# Mutating a minibinder against an Oscillibacter phage tail terminator family protein

The target is a phage tail terminator family protein from Oscillibacter.

Target sequence: MITSNDIIAAVSGAVEKLFPSEPVYENLVPQDFSRPCNLVELIGITLGELSPGGVELLYTYRITDFVEVDERHNSHLPLLDLRTMLLVGLFAKGYLKAGDRALKVRSCTTAHNLDFTETTAILSLAYSRTDFDPAAVLPTMEQLTLQTNTKEDTSI

Starting binder sequence: GRPIRVRLTPPGRLELYSEDGEYLAAARIPLPADVEVESATATGDLDEGTFTLNVKFADGTTETYTIRFRDRNR

A model of the two together, with the target as the first chain:
């Protein structure tokens, strides 16, 4: 079973490929980030019904594009529009690959602000109800624990 | 403060985890051609929501990033 970490990595990887000279962040941004850059956030996971034996997880991801601004902290509409169209393009084929799965694009919505755009995608993946049984989850929990024990260094 | 842990996934995704092993965040930093991340360390205070990430690249250069939880209304 793929995780939200696998999916956010796929989304941020697609953004990196689209803008290869620009940083891409997941969930947090540096306080002194340089523009342009993108932030990918998991907004939420919603459970939906598909059938008596099947469910659907809807993963909502938001991509915030901190576009370049002028000295007055303003962008301009053609830049916002161009970057919005490029980001929407990541989802235009209707699917996103993550690991060995393909997530269906349920929706992709956009919003402009003065100095950033937001592109929000809802990505769908079908599961069997038994994928959530405690016995089926235990190996996944052990795998997540192994990921979290892998570190370069930590200090305070 | 509570420490954070860093994982490097080649070729350059730097992942941040809580002490309890929960994925928190990551960064994909543009690299000069053929430069890879050699090591990374993090210091921070999870209670204050501010982390410092120190990255050493294979060419010997270093970069420091201050990571702060973004206000959802920003």

Every structure and every change in binding described here is a computational prediction, and none has been confirmed by measurement.

## 1. R5Y and G12N

Tighter or looser binding after R5Y and G12N in the binder? Tighter, the prediction says. R5, in the binder's first strand, only grazes target T148, and the tyrosine makes no lasting contact. In the second strand, G12 has no steady partner, whereas N12 hydrogen-bonds to target E16. That bond is a plausible source of the gain, but the mutations arrive together and the pose shifts. Both carry forward into the parent sequence, the best design so far.

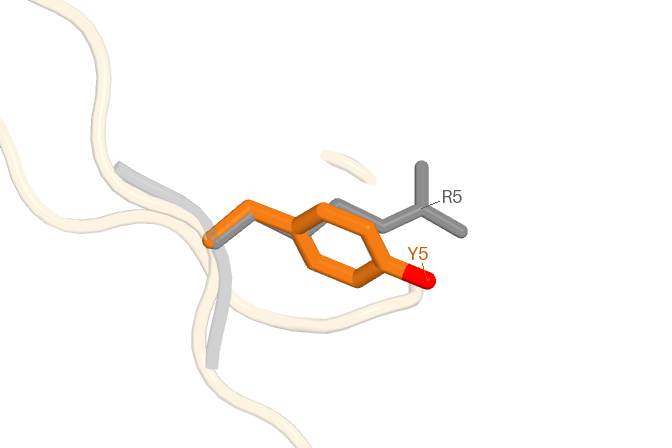
R5Y, with no target residue close enough to draw; close-ups show old side chains in gray, new ones in orange and target residues in blue. Throughout, dashed lines are the polar contacts of just the one model drawn; the description keeps to bonds found in a majority of the models.

## 2. A27L and R28A

Suppose A27L and R28A are introduced. What happens to binding? It is predicted to weaken sharply. In the binder's third strand, A27 rests against target Y25. R28 forms a salt bridge with target E16, hydrogen-bonds to S12 and the A9 backbone, packs against S12, G13, E16 and V24, and pairs backbones with V24. The variant has no reliable pose. Alanine cannot replace that side-chain network, though the leucine may share the blame.

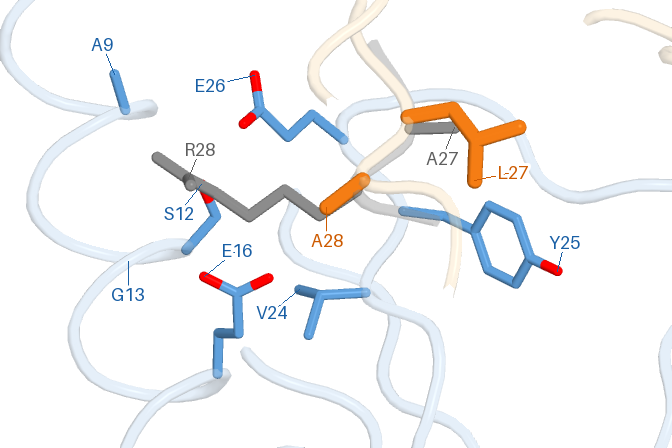
A27L and R28A, overlaid on the parent pose, with target A9, S12, G13, E16, V24, Y25 and E26.

## 3. Y23V and A26G

Do Y23V and A26G affect how the binder holds the target? They don't appear to, in the model. Binder loop residue Y23 lies against target N5 and I8 and hydrogen-bonds to E26; valine keeps only the N5 contact. In the third strand, G26 loses alanine's packing on target E26 but preserves their backbone pairing. The pose shifts, also costing binder L24 its bond to target N27 and binder R28 its packing on target V24. The contacts don't explain why these losses matter so little, and the parent sequence stays.

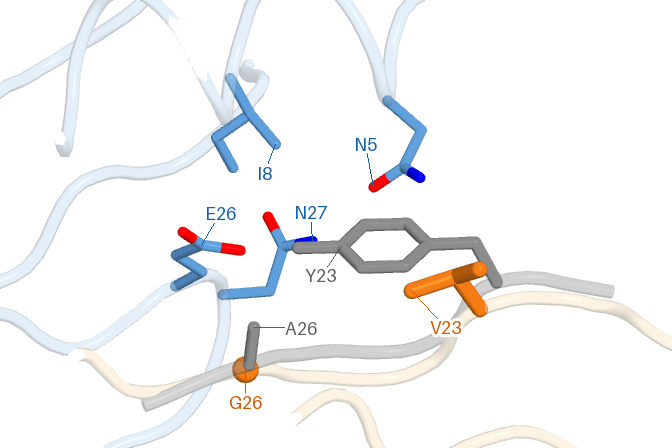
Y23V and A26G, with target N5, I8, E26 and N27.

## 4. L24M

Does L24M tend to improve or spoil binding? It seems to do neither in the prediction. This third-strand residue makes a backbone hydrogen bond to target N27, which methionine retains despite a shift in pose. The side chain probably matters little here. The parent keeps leucine.

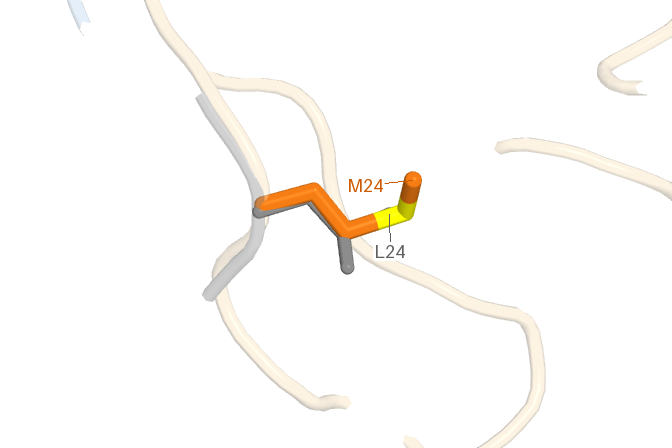
L24M, with no target residue near enough to show.

## 5. A25K

Does A25K help, hurt or make no difference? It hurts predicted binding badly. A25, in the third strand, packs against target L28, and with lysine the model finds no convincing complex. A long, charged side chain likely fits poorly where a methyl group meets a hydrophobic neighbor.

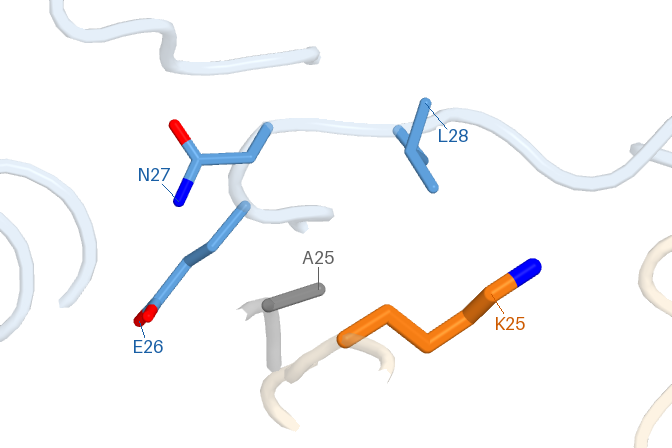
A25K, with target E26, N27 and L28.

## 6. D20Y and A27R

Is binding tighter or looser with D20Y and A27R? Looser, as modelled. Binder loop position 20 has no steady target contact with either residue. R27 still packs on target Y25, as alanine does, but the pose shifts and binder T66 loses its backbone pairing with target Q31. The larger side chain may nudge the binder out of place, although D20Y could contribute. Neither is kept.

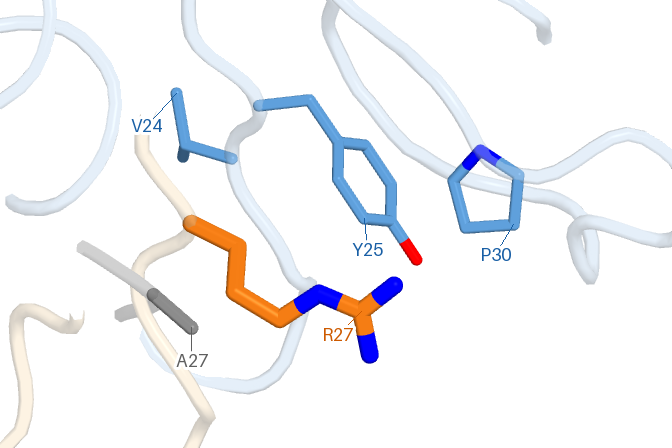
A27R, with target V24, Y25 and P30.

## 7. Y23F

What if the binder carries Y23F? Probably little change in predicted binding. The pose shifts, and phenylalanine keeps the packing against target N5 and I8 while giving up the hydrogen bond to E26. The tyrosine hydroxyl therefore looks dispensable, in line with the valine variant. Y23 stays in the parent.

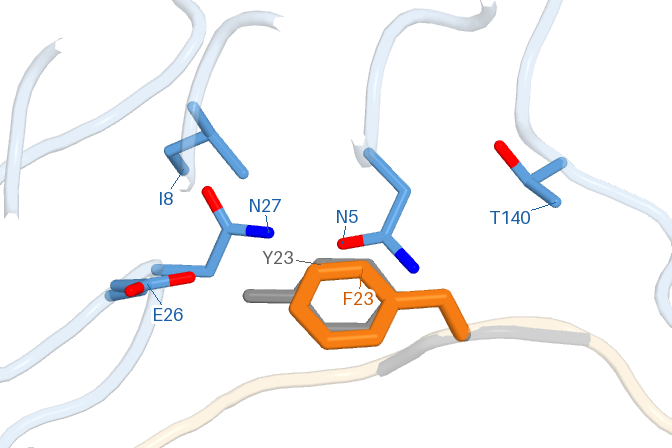
Y23F, with the old binder overlaid on the new pose and target N5, I8, E26, N27 and T140.

## 8. I67V and D71E

Do I67V and D71E have any effect on binding? None to speak of is predicted. I67, in the binder's sixth strand, touches target L28 and P30, while the shorter valine reaches only L28. Binder loop position 71 has no stable partner with either acid. Losing the P30 contact seems to cost little, and the parent is unchanged.

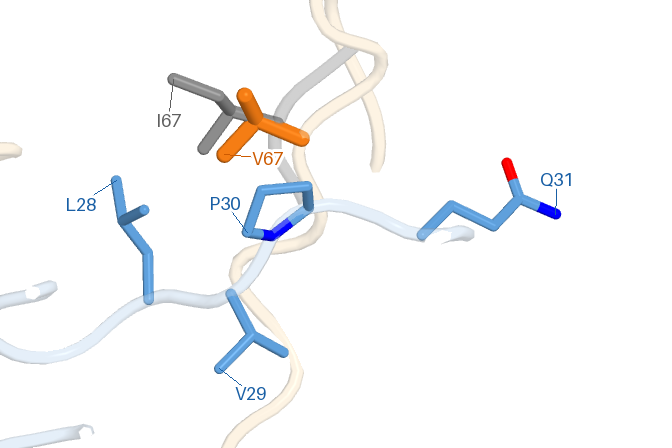
I67V, with target L28, V29, P30 and Q31.

## 9. A27K

Is A27K likely to improve binding or spoil it? The model says it spoils it severely. Alanine's fit against target Y25 gives way to a complex with no dependable pose. This mutation stands alone, so position 27 itself is sensitive. Leucine, arginine and lysine all appear in poorer variants, suggesting that a small residue suits this spot, though the contacts don't reveal why the arginine variant suffers less.

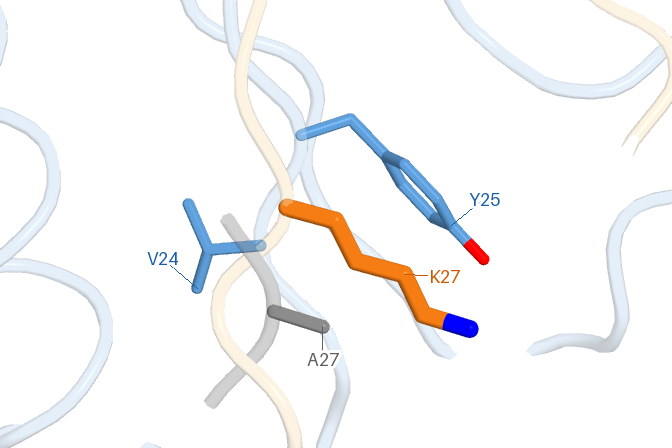
A27K, with target V24 and Y25.

## 10. R2Y and A25L

How do R2Y and A25L rate: helpful, harmful or neutral? Very harmful, by prediction. R2, in a binder loop, has no steady target contact, while A25 sits against target L28. The variant cannot be placed with confidence. R2Y may play a part, but alongside A25K, the result suggests that position 25 lacks room for even a hydrophobic larger residue.

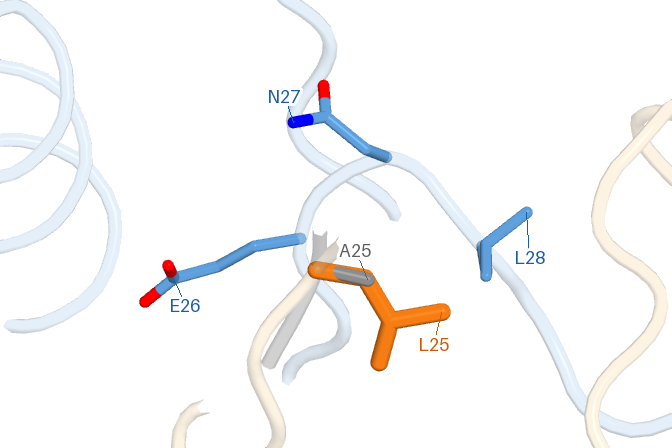
A25L, overlaid on the parent pose, with target E26, N27 and L28.

## 11. R13N

Tighter or looser after R13N? Much looser, according to the model. From the binder's second strand, R13 hydrogen-bonds to target N5, packs on A9 and forms a salt bridge with E26. With asparagine, no trustworthy pose emerges. Shorter and uncharged, it presumably cannot span the target's helix and strand as arginine does.

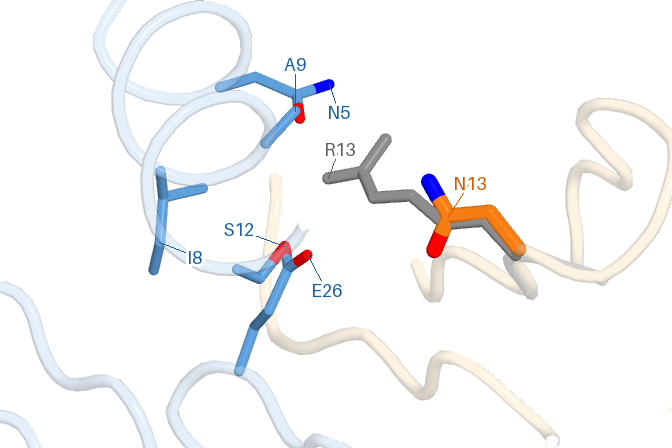
R13N, overlaid on the parent pose, with target N5, I8, A9, S12 and E26.

## 12. D20K and A26S

Suppose we introduce D20K and A26S. How does binding respond? It is expected to weaken greatly. Binder D20 has no steady partner on the target, but A26 packs against target E26 and pairs backbones with it. The variant's placement is unreliable. Since glycine is tolerated at 26, serine's extra hydroxyl may crowd the pairing. The charge reversal at 20 could also be responsible, as both variants that replace D20 fare poorly.

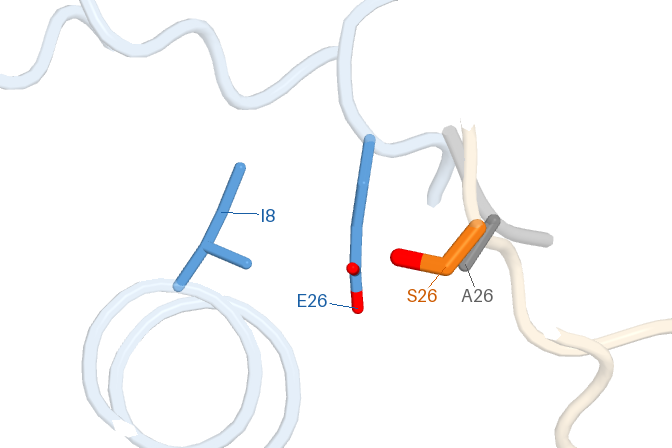
A26S, overlaid on the parent pose, with target I8 and E26.

## 13. I67Y

Does I67Y change how well the binder binds? It seems to: predicted binding improves greatly. Isoleucine contacts target L28 and P30, and tyrosine adds V29 as the pose shifts. A broad aromatic ring probably covers this hydrophobic loop better than either isoleucine or valine can. I67Y joins the parent sequence.

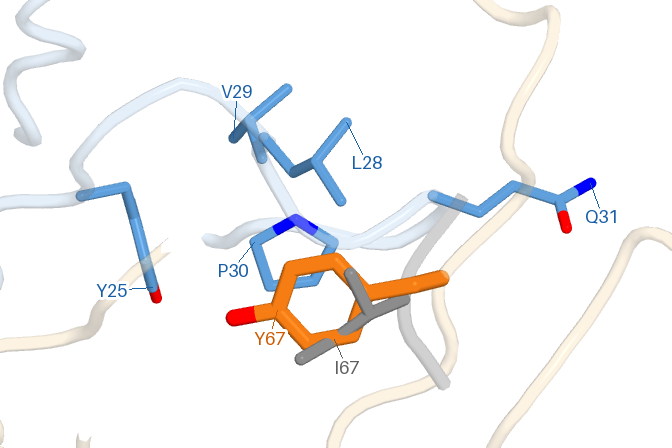
I67Y, with target Y25, L28, V29, P30 and Q31.

## 14. F69M and R74L

Do F69M and R74L tend to improve or spoil binding? Neither, as far as the model can tell. Binder loop residue F69 only brushes target L28, and methionine packs against it more fully. At the binder's tip, R74 grazes target F66 and F116, while leucine makes no lasting contact. These changes may be minor or may cancel out, and neither is carried forward.

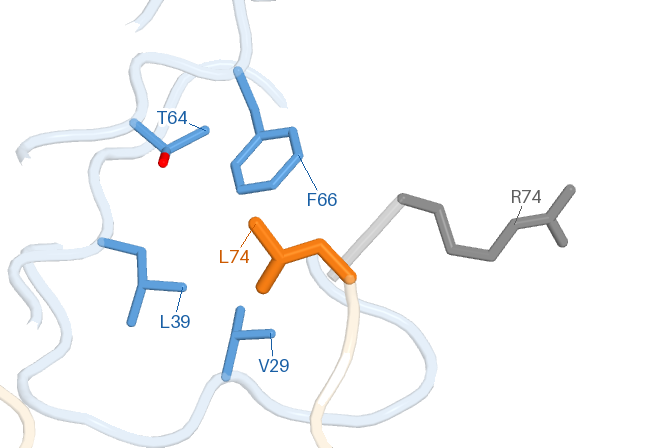
R74L, with the old binder overlaid on the new pose and target V29, L39, T64 and F66.

## 15. Y65L and F69L

Are Y65L and F69L a help, a hindrance or neutral? A help to predicted binding. In the binder's sixth strand, L65 packs on target P30 just as tyrosine does, and L69 skims target L28 as lightly as phenylalanine. The contacts don't account for the gain, and neither mutation is tested alone. Both enter the parent sequence.

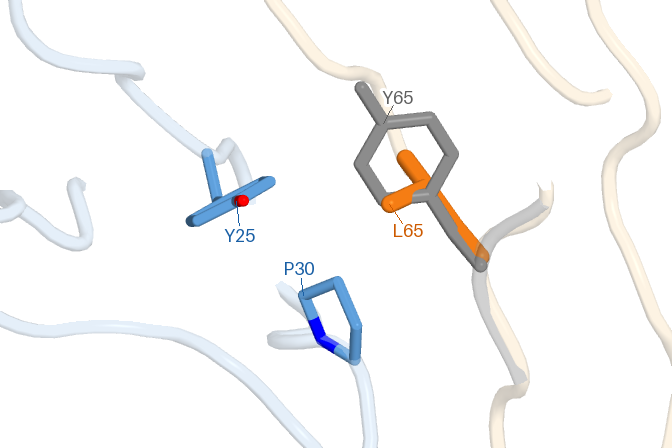
Y65L, with the old binder overlaid on the new pose and target Y25 and P30.

## 16. F51N

Does F51N make binding tighter or looser? Looser, in the prediction. F51, in the binder's fifth strand, packs on target L28. Asparagine loses that contact and the pose shifts. A small polar residue likely leaves the leucine less well covered, so F51 stays.

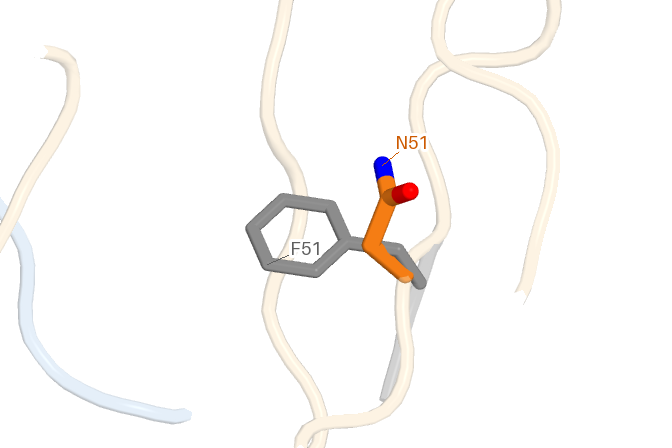
F51N, with the old binder overlaid on the new pose and no target residue close enough to draw.

## 17. E22L and A26L

What happens if E22L and A26L are introduced? Predicted binding falls steeply. Binder loop position 22 has no steady target contact before or after. L26 loses alanine's packing and backbone pairing with target E26, instead touching N5 and making a backbone hydrogen bond to N27 in a different pose. Leucine is probably too bulky for the original strand pairing, although E22L is not tested separately. Neither is kept.

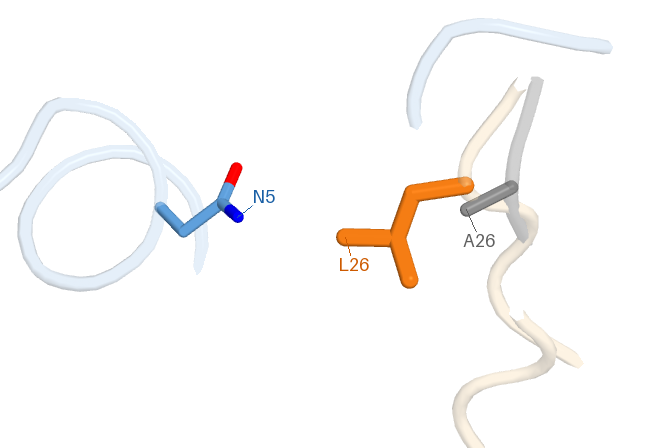
A26L, with the old binder overlaid on the new pose and target N5.

## What this target wants from a binder

The best design is variant 15, which carries R5Y, G12N, Y65L, I67Y and F69L. It has a confidently modelled interface and is predicted to bind far better than the starting binder.

Final sequence: GRPIYVRLTPPNRLELYSEDGEYLAAARIPLPADVEVESATATGDLDEGTFTLNVKFADGTTETLTYRLRDRNR

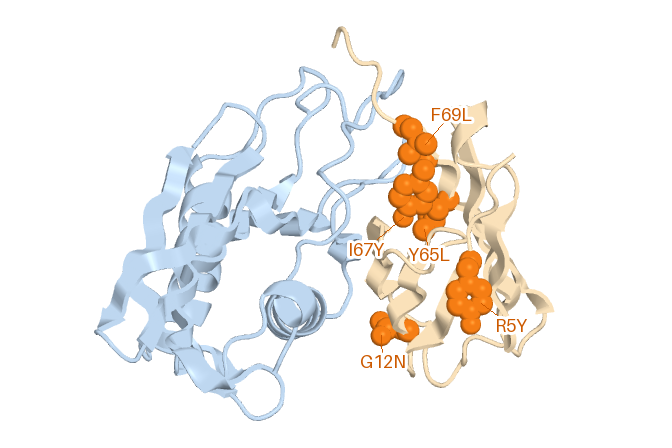
The final complex, with the target in pale blue, the binder in pale orange and side chains that differ from the start as orange spheres.

The predictions favor a binder strand lying along the target's V24–E26 strand, held by backbone hydrogen bonds from binder positions 26 and 28. Small side chains suit its middle: alanine at 25, 26 and 27, with glycine apparently tolerated at 26. Every variant that enlarges one of these fares worse.

Beside that strand, they favor long, positive side chains that reach the target's helix and acidic residues. Binder R13 pairs with target E26, and binder R28 with target E16, which also accepts a hydrogen bond from binder N12. The evidence is cleanest for R13, the only one of these changed alone.

Over the target's L28–P30 loop, the predictions favor hydrophobic cover from binder F51, L65 and especially Y67, with the T66 backbone paired to target Q31. Binder positions 23 and 24 look more forgiving. The changes to avoid are bulk or charge at binder positions 25–27, shortening the arginines at 13 and 28, and a small polar residue at 51.